The target was the peroxide-responsive repressor PerR from Chloroflexota.

Target sequence: MPSFLEQASDAIRQSGGRMTGQRQIIVNLLESATGQLDVDDLHRLARKQDQHISLATVYRTLNVLEDAGLIQPRYQSPEHEHKYYERVGSGQVYHFTCRVCRKIIPFHSELIQELKHHLSKQLDLEVLNACVCLDGLCPECQKQQAQTDR

Starting nanobody, numbered sequentially along the chain: QVQLVESGGGLVQAGGSLRLSCAASGRTFSVDLYGWFRQAPGKERESVAAIMWKRGNTHYADSVKGRFTISRDNSKNTVYLQMNSLKPEDTAVYYCAAQEYTDDDRLNRYQYWGQGTQVTVSS

The predicted pose of the binder on its target:
Amino acid sequence: MPSFLEQASDAIRQSGGRMTGQRQIIVNLLESATGQLDVDDLHRLARKQDQHISLATVYRTLNVLEDAGLIQPRYQSPEHEHKYYERVGSGQVYHFTCRVCRKIIPFHSELIQELKHHLSKQLDLEVLNACVCLDGLCPECQKQQAQTDR
Amino acid sequence: QVQLVESGGGLVQAGGSLRLSCAASGRTFSVDLYGWFRQAPGKERESVAAIMWKRGNTHYADSVKGRFTISRDNSKNTVYLQMNSLKPEDTAVYYCAAQEYTDDDRLNRYQYWGQGTQVTVSS
């Protein structure tokens, strides 16, 4: 069973690149992440380990991994304005956006995985990815609306 | 070698817009990253925006997010910076820069730079 690091190493070599020490730092951060990382967070965290890591190295590494299907983009709002990355097959984090205050609330749900599995069997599909973006009212804005409706 | 020529700078009132262009020529096939930088008098040059040529990934400095947009036109080998809602603090010489792909992080820097174009935002 190849680890994410082993799979990333293979993808990088197959693309004609090298698994450098800086690329390994980036891959390790993606492997250890419990959630989604955007490029700025990934770059900032990587520089804590090697201050010479450039933004270009981050993008070049992410692009190879995405092309190989090892990571996938995620968006935290229905507008898809900001791109995050997560490992394919990791515990998936989804997001709710409040329509009023624009607060973003992360959540996990096994029901989304169950839905993907159910529809795959029902429709004879191979579902490779699902994007779930929810919007509505957060608890604070619900309280404000209830006070206004009184 | 790669040559970069900026254009589109000028004087504009606060709240206005400008579009900068960076025409790339020469042996551009090895370039995979373009960036816009700016330098105000007495300050260090700072990154404004960057674009990965092949996939179009973009990145912006916090000070310009939501106001500036970097884009590209593959057919013209040209990179653009659309600057909206300009502020006096955006006044600077704006430089286009390009970086060739490399696996060697010690060589991972912008090798090609334009001469710069002045942007002046008046109150």
């Amino acid at each position: 069973m190849p680890s994410f690091l082993e799979q990333a190493s293979d993808a990088i070599r197959q693309s004609g690149g090298r698994m450098t020490g800086q690329r390994q730092i980036i891959v390790n951060l993606l492997e250890s992440a419990t959630g989604q990382l955007d490029v700025d967070d990934l770059h900032r965290l990587a520089r804590k380990q090697d201050q010479h890591i450039s933004l270009a190295t981050v993008y070049r590494t992410l692009n190879v991994l995405e092309d190989a299907g090892l990571i996938q983009p995620r968006y935290q709002s229905p507008e898809h304005e900001h791109k995050y990355y997560e490992r394919v097959g990791s515990g998936q984090v989804y997001h709710f956006t409040c329509r009023v205050c624009r607060k973003i609330i992360p959540f996990h749900s096994e029901l989304i995985q169950e839905l993907k599995h159910h529809l795959s069997k029902q429709l004879d599909l191979e579902v490779l990815n699902a994007c779930v973006c929810l919007d509505g009212l957060c608890p604070e804005c619900q309280k404000q609306q209830a006070q206004t409706d009184r | 070698q790669v040559q970069l020529v900026e254009s589109g700078g000028g004087l504009v009132q606060a709240g206005g817009s400008l579009r900068l262009s960076c025409a790339a020529s020469g042996r551009t096939f090895s370039v995979d990253l373009y960036g816009w930088f700016r330098q105000a008098p007495g300050k260090e040059r700072e990154s404004v925006a960057a674009i990965m040529w092949k996939r179009g990934n973009t990145h912006y400095a916090d000070s310009v997010k939501g106001r500036f947009t970097i884009s590209r036109d593959n057919s013209k080998n040209t990179v653009y910076l659309q600057m909206n809602s300009l502020k006096p603090e955006d006044t600077a010489v704006y430089y286009c820069a390009a970086q060739e792909y490399t696996d060697d992080d010690r060589l991972n820097r912008y090798q090609y730079w334009g001469q710069g174009t002045q942007v002046t935002v008046s109150s």

All structures and outcomes here were computed, and none was tested by experiment.

The first mutant was Q99E/Y101E, in CDR3. The binder's Gln99 had hydrogen-bonded to the target's Arg60, while Tyr101 lay against that arginine and hydrogen-bonded to the target's Arg23. The mutant was a better predicted binder and became the baseline. Glu99 formed a salt bridge with Arg60, whereas Glu101 only grazed it, and the binder's Asn108 lost its hydrogen bonds to the target's Thr57 and Arg60. Negative charge probably suited this arginine-rich surface, though neither substitution was tried alone.

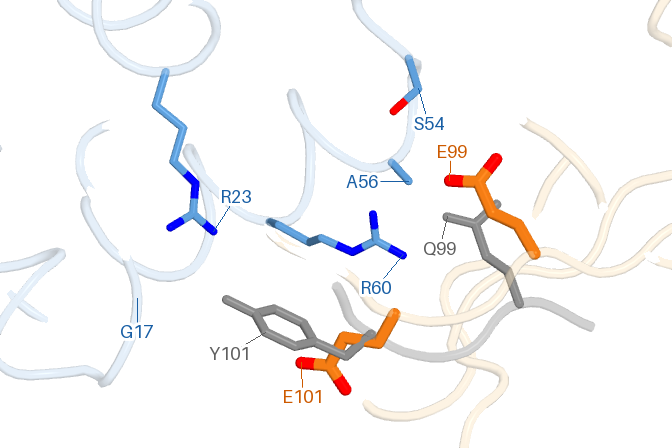
Q99E/Y101E near the target's Arg23 and Arg60, with old side chains in gray, new ones in orange and target residues in blue. Only one of the repeated predictions is pictured each time, with dashes for its possible hydrogen bonds; the text counts only contacts that most of the models share.

Next came L33F in CDR1, where the leucine had only brushed the target's Ala56. This gave a far better predicted binder, and Phe33 was carried forward. The ring settled against the target's Leu55, Ala56 and Tyr59, probably covering a hydrophobic patch that leucine could hardly reach. Elsewhere, the binder's Met52 met the target's Arg60, and Glu99 and Asp105 gained hydrogen bonds to the target's Ser54 and Thr20, respectively.

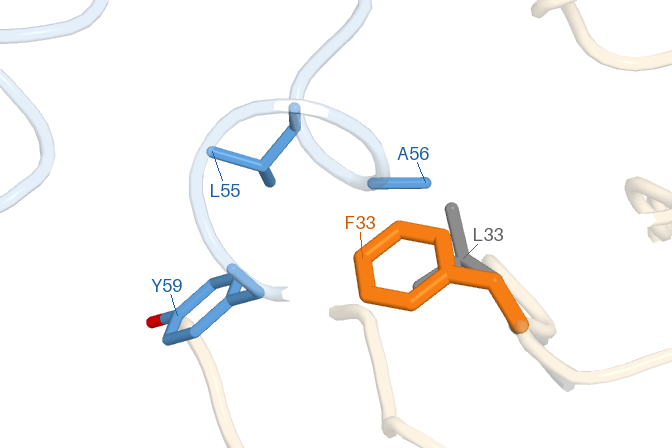
L33F beside the target's Leu55, Ala56 and Tyr59.

F33M exchanged that ring, with its contacts to Leu55, Ala56 and Tyr59, for a flexible chain. The result was a poorer predicted binder, so phenylalanine stayed. Methionine reached the same residues, but a broad, rigid ring may have fitted them more closely. The binder's Met52 also lost contact with Arg60, and its Arg109 came near the target's like-charged Arg47.

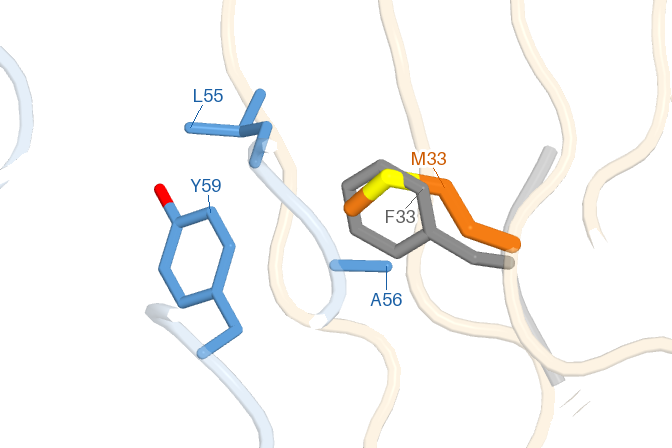
F33M with the target's Leu55, Ala56 and Tyr59.

F33S/E99K/D104F altered the same ring, along with Glu99, which bonded to the target's Ser54 and Arg60, and Asp104, which skimmed the target's Arg18. It was a far poorer predicted binder than the baseline. No reliable binding arrangement emerged, so new contacts could not be read. Removing the ring and placing a positive charge near Arg60 were both plausible causes.

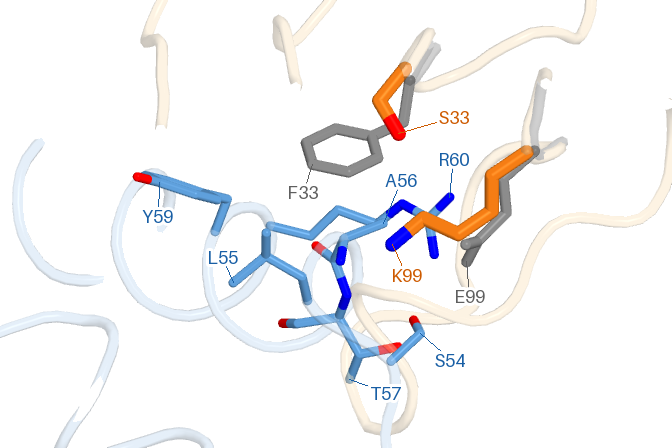
F33S and E99K, laid onto the earlier design's pose, with the target's Leu55, Ala56, Tyr59 and Arg60.

In R55K/D103S/D105S, the binder's Arg55 in CDR2 had touched the target's Asn63 and paired with its Asp67. Asp103 had engaged the target's Arg18 and formed a salt bridge with Arg23, and Asp105 had hydrogen-bonded to Thr20 and the backbone of Gly21 and Gln22. Predicted binding was essentially unchanged, and the baseline stood. Lys55 preserved the arginine's contacts, but Ser103 had no lasting partner and Ser105 merely brushed Gln22. The aspartates' bonds seemed dispensable here, perhaps because water competes well for exposed polar groups.

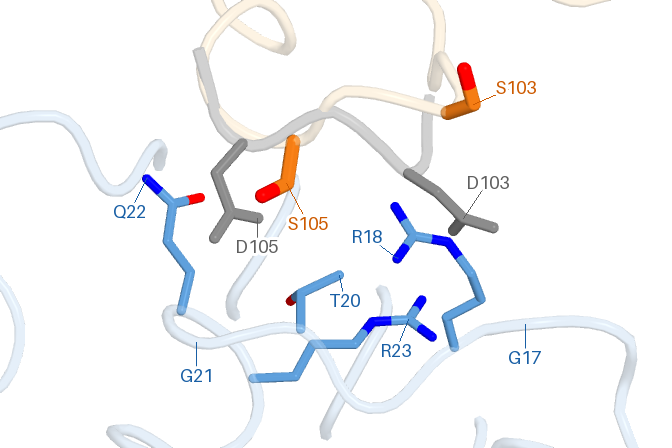
D103S and D105S near the target's Arg18, Thr20, Gln22 and Arg23.

K54Y/G56H/E99Q changed two CDR2 residues that had no regular contact with PerR, plus Glu99, the partner of the target's Ser54 and Arg60. A poorer predicted binder resulted. The binder's Tyr54 and His56 found nothing to hold, and Gln99 made only glancing contacts. The lost salt bridge was the likeliest cause, although replacing a glycine can also strain a loop.

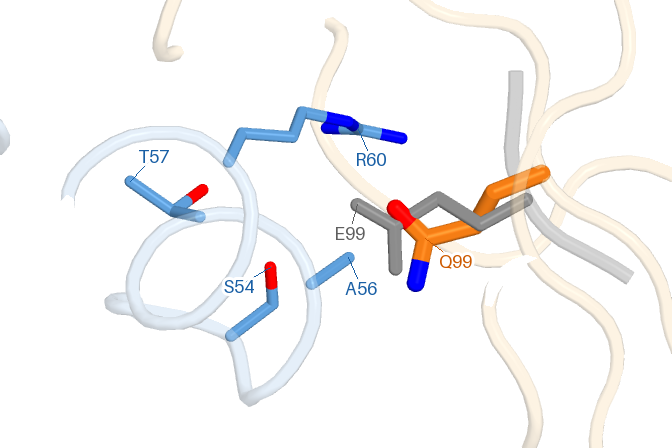
E99Q among the target's Ser54, Ala56, Thr57 and Arg60.

F29S/Q111N replaced a CDR1 residue and a CDR3 residue, neither of which engaged the target. The mutant was neither a better nor a poorer predicted binder, and it was not kept. Both new side chains also stayed clear of PerR, which probably explained the indifference, even though the binder's Glu100 lost a backbone hydrogen bond to Arg60.

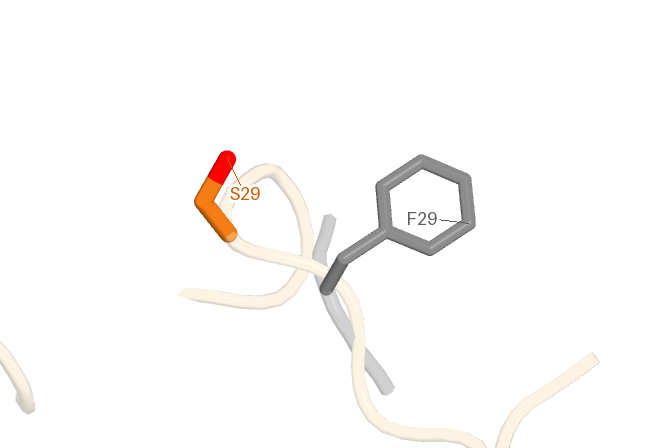
F29S, with no target residue close enough to be drawn.

E99K/D103E/N108H lay entirely in CDR3. Glu99 and Asn108 had both bonded to the target's Arg60, and Asp103 to its Arg18 and Arg23. This combination made a far poorer predicted binder. Lys99 rested against the target's Ala56, His108 against its His52, and Glu103 formed a salt bridge with Arg18 instead of Arg23. The binder's Asp105 moved from the target's Thr20 region to Ser54 and Thr57. Charge reversal beside Arg60 may have displaced the loop, but the other substitutions could have contributed.

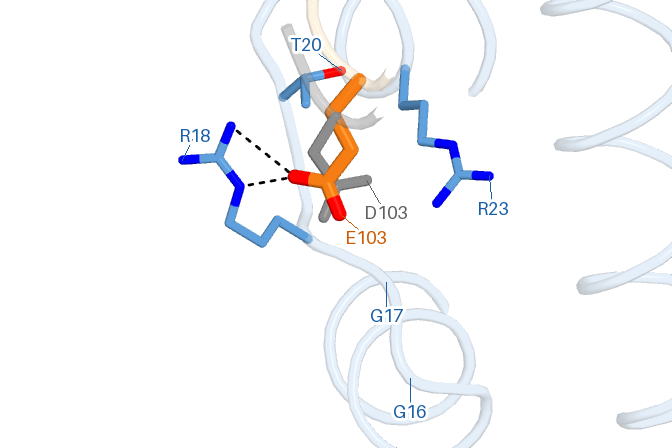
D103E near the target's Arg18, Thr20 and Arg23.

W53R/E99Q/T102S combined the binder's Trp53 and Thr102, both without stable target contacts, with another change to Glu99, the partner of Ser54 and Arg60. Against the baseline it was a poorer predicted binder. Arg53 remained unengaged, Ser102 grazed Arg60, and Gln99 hydrogen-bonded to that arginine. A neutral hydrogen bond apparently fell short of a salt bridge, though the added positive charge might also have mattered.

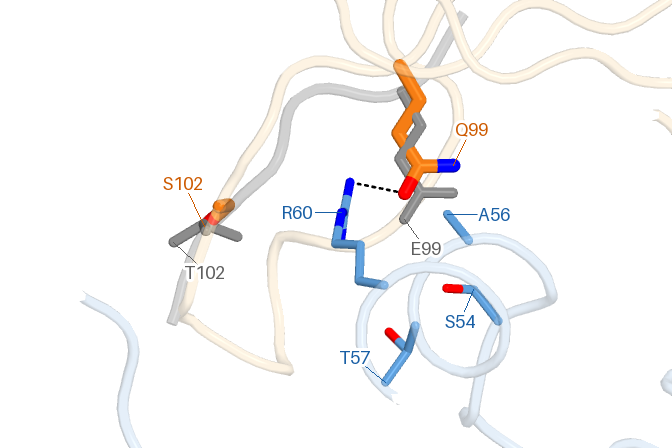
E99Q and T102S with the target's Ser54, Ala56, Thr57 and Arg60.

R55L/E99D/E100R involved the binder's Arg55, paired with the target's Asp67, and Glu99 and Glu100, which held Arg60 through side chain and backbone, respectively. The outcome was a far poorer predicted binder. The model could not place it on PerR with confidence. Losing the charge that faced Asp67 while adding an arginine near Arg60 probably spoiled the electrostatic match in both regions.

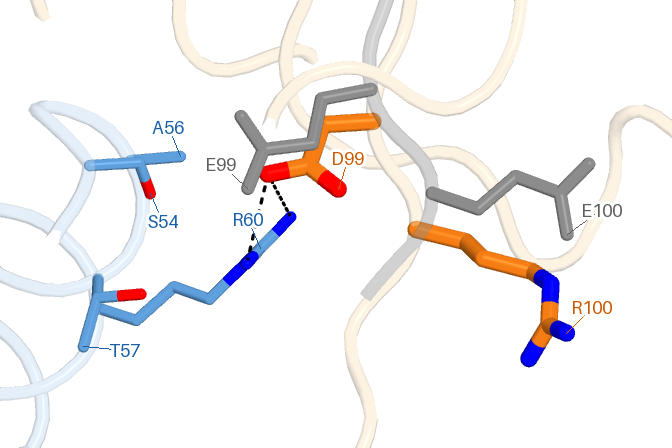
E99D and E100R with the target's Ser54, Ala56, Thr57 and Arg60.

R55A/E99D/E101R revisited Arg55 and Glu99, with their salt bridges to the target's Asp67 and Arg60, and added Glu101, which lightly touched Arg60. It came out a poorer predicted binder. Asp99 retained the salt bridge but lost the hydrogen bond to the target's Ser54. Ala55 offered Asp67 nothing, and Arg101 brought like charge to the edge of Arg60. Any of these could have been responsible, so aspartate's own effect remained unclear.

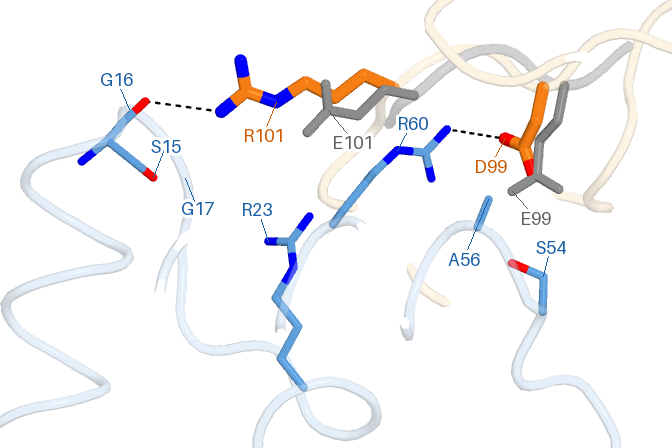
E99D and E101R near the target's Arg23, Ser54 and Arg60.

T102S/D104N made conservative substitutions in CDR3, where Thr102 had no consistent partner and Asp104 just reached the target's Arg18. It was a comparable predicted binder, and the baseline remained. Neither new residue held on to the target, suggesting that little had been at stake.

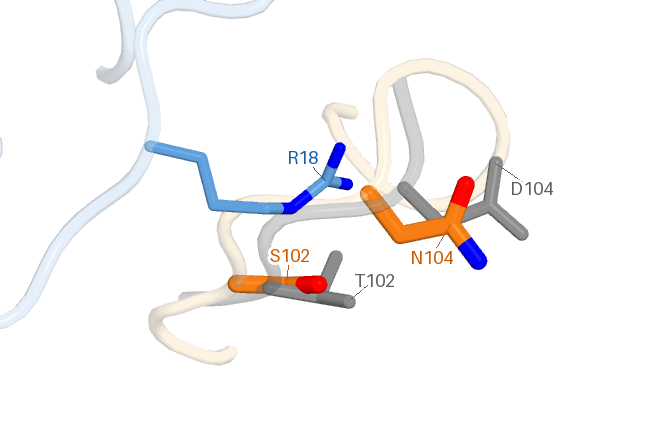
T102S and D104N near the target's Arg18.

In T58M/T102S/Q111N, only the binder's Thr58 in CDR2 had been bonded to PerR, through a backbone hydrogen bond to Tyr59. This mutant proved a better predicted binder, and all three substitutions entered the baseline. Met58 kept the backbone bond, Ser102 brushed the target's Arg23, and Asn111 stayed away. T102S and Q111N had each appeared in neutral mutants, which hinted at Met58, but it was never isolated and the contacts did not explain the gain.

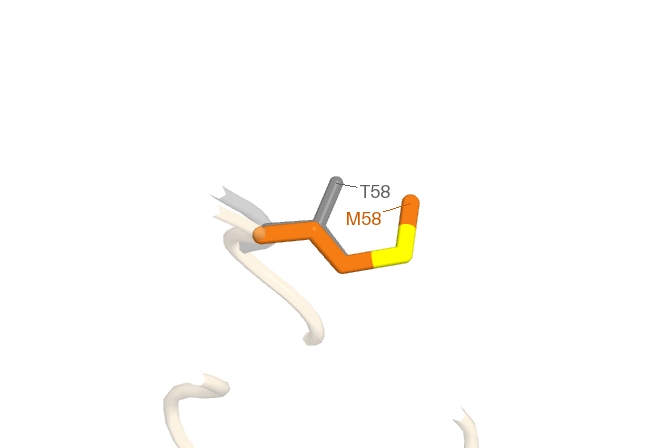
T58M, with no target residue near enough to be drawn.

K54G/E99Q/E101D changed the binder's unengaged Lys54 and two glutamates. In this baseline, Glu99 bonded to the target's Ser54 and Arg60, while Glu101 lay along Arg60 and formed a salt bridge with Arg23. The substitutions yielded a poorer predicted binder. Gly54 made no contact, Gln99 kept only the Ser54 bond, and the shorter Asp101 paired with Arg60 instead of Arg23. The glutamates had probably done better by giving each arginine its own partner.

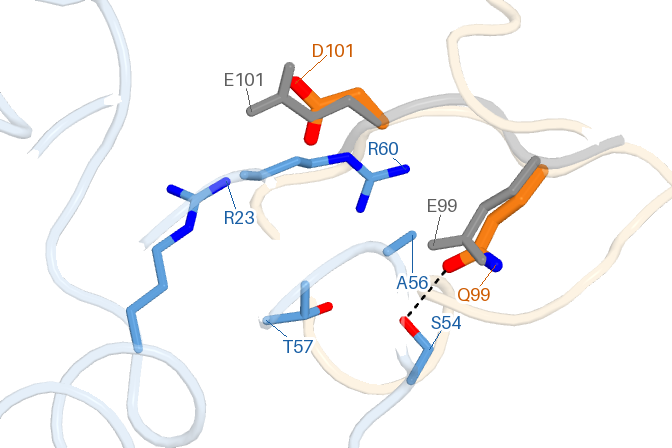
E99Q and E101D with the target's Arg23, Ser54 and Arg60.

E101Q/D103N neutralized Glu101 and Asp103, which both formed salt bridges with the target's Arg23 and touched Arg60 and Arg18, respectively. This too was a poorer predicted binder. The amides made only fleeting contacts, and the binder's Asn108 lost its hydrogen bond to Arg60. Since an earlier mutant had tolerated Ser103, the cost probably came from losing the charge at 101, or both charges together.

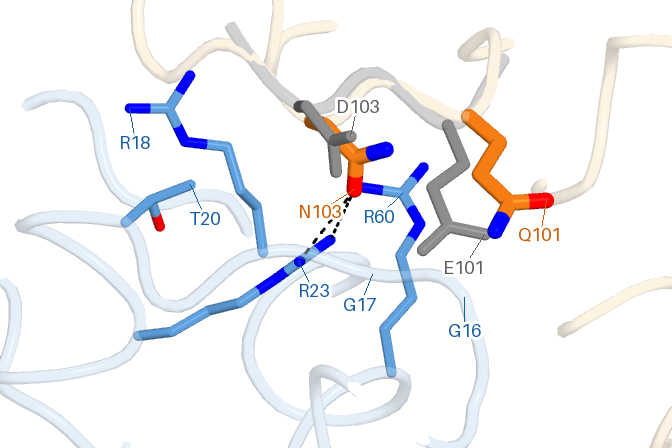
E101Q and D103N near the target's Arg18, Arg23 and Arg60.

The best design overall carried L33F/T58M/Q99E/Y101E/T102S/Q111N. It was a far better predicted binder than the starting nanobody, with a moderately confident modelled interface.

Final sequence: QVQLVESGGGLVQAGGSLRLSCAASGRTFSVDFYGWFRQAPGKERESVAAIMWKRGNMHYADSVKGRFTISRDNSKNTVYLQMNSLKPEDTAVYYCAAEEESDDDRLNRYNYWGQGTQVTVSS

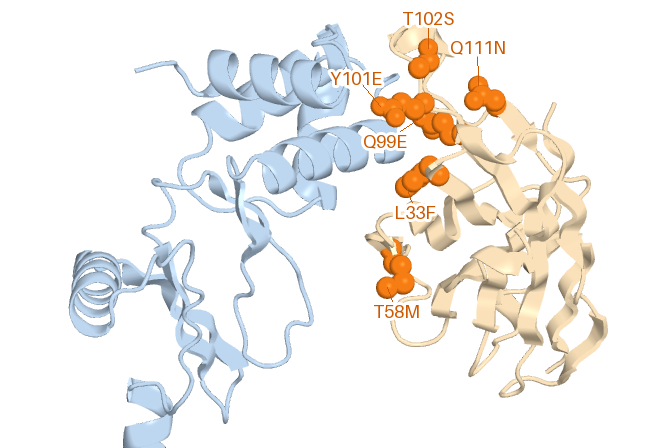
The final complex, with the target in pale blue, the binder in pale orange and side chains that differ from the start as orange spheres.

The predictions favored an aromatic ring at binder position 33, against the target's Leu55, Ala56 and Tyr59, where phenylalanine outperformed both leucine and methionine. They also favored an acidic CDR3, with Glu99 facing Arg60 and Glu101 reaching Arg23. Every mutant that replaced Glu99 was a poorer predicted binder, although each carried other substitutions. At binder position 55, opposite the target's Glu66 and Asp67, a positive side chain appeared preferable, and lysine seemed able to stand in for arginine.

The binder's Asp32, Met52, Asn57, His59 and Asn108 completed the modelled interface, but none was tested alone. Met58 was worth keeping, for uncertain reasons, while positions 29, 102 to 105 and 111 tolerated some polar replacements. The predictions argued against removing the ring at 33, putting small or nonpolar residues at 55, neutralizing the acids at 99 and 101, and placing positive charge at 99 to 101, next to the target's arginines.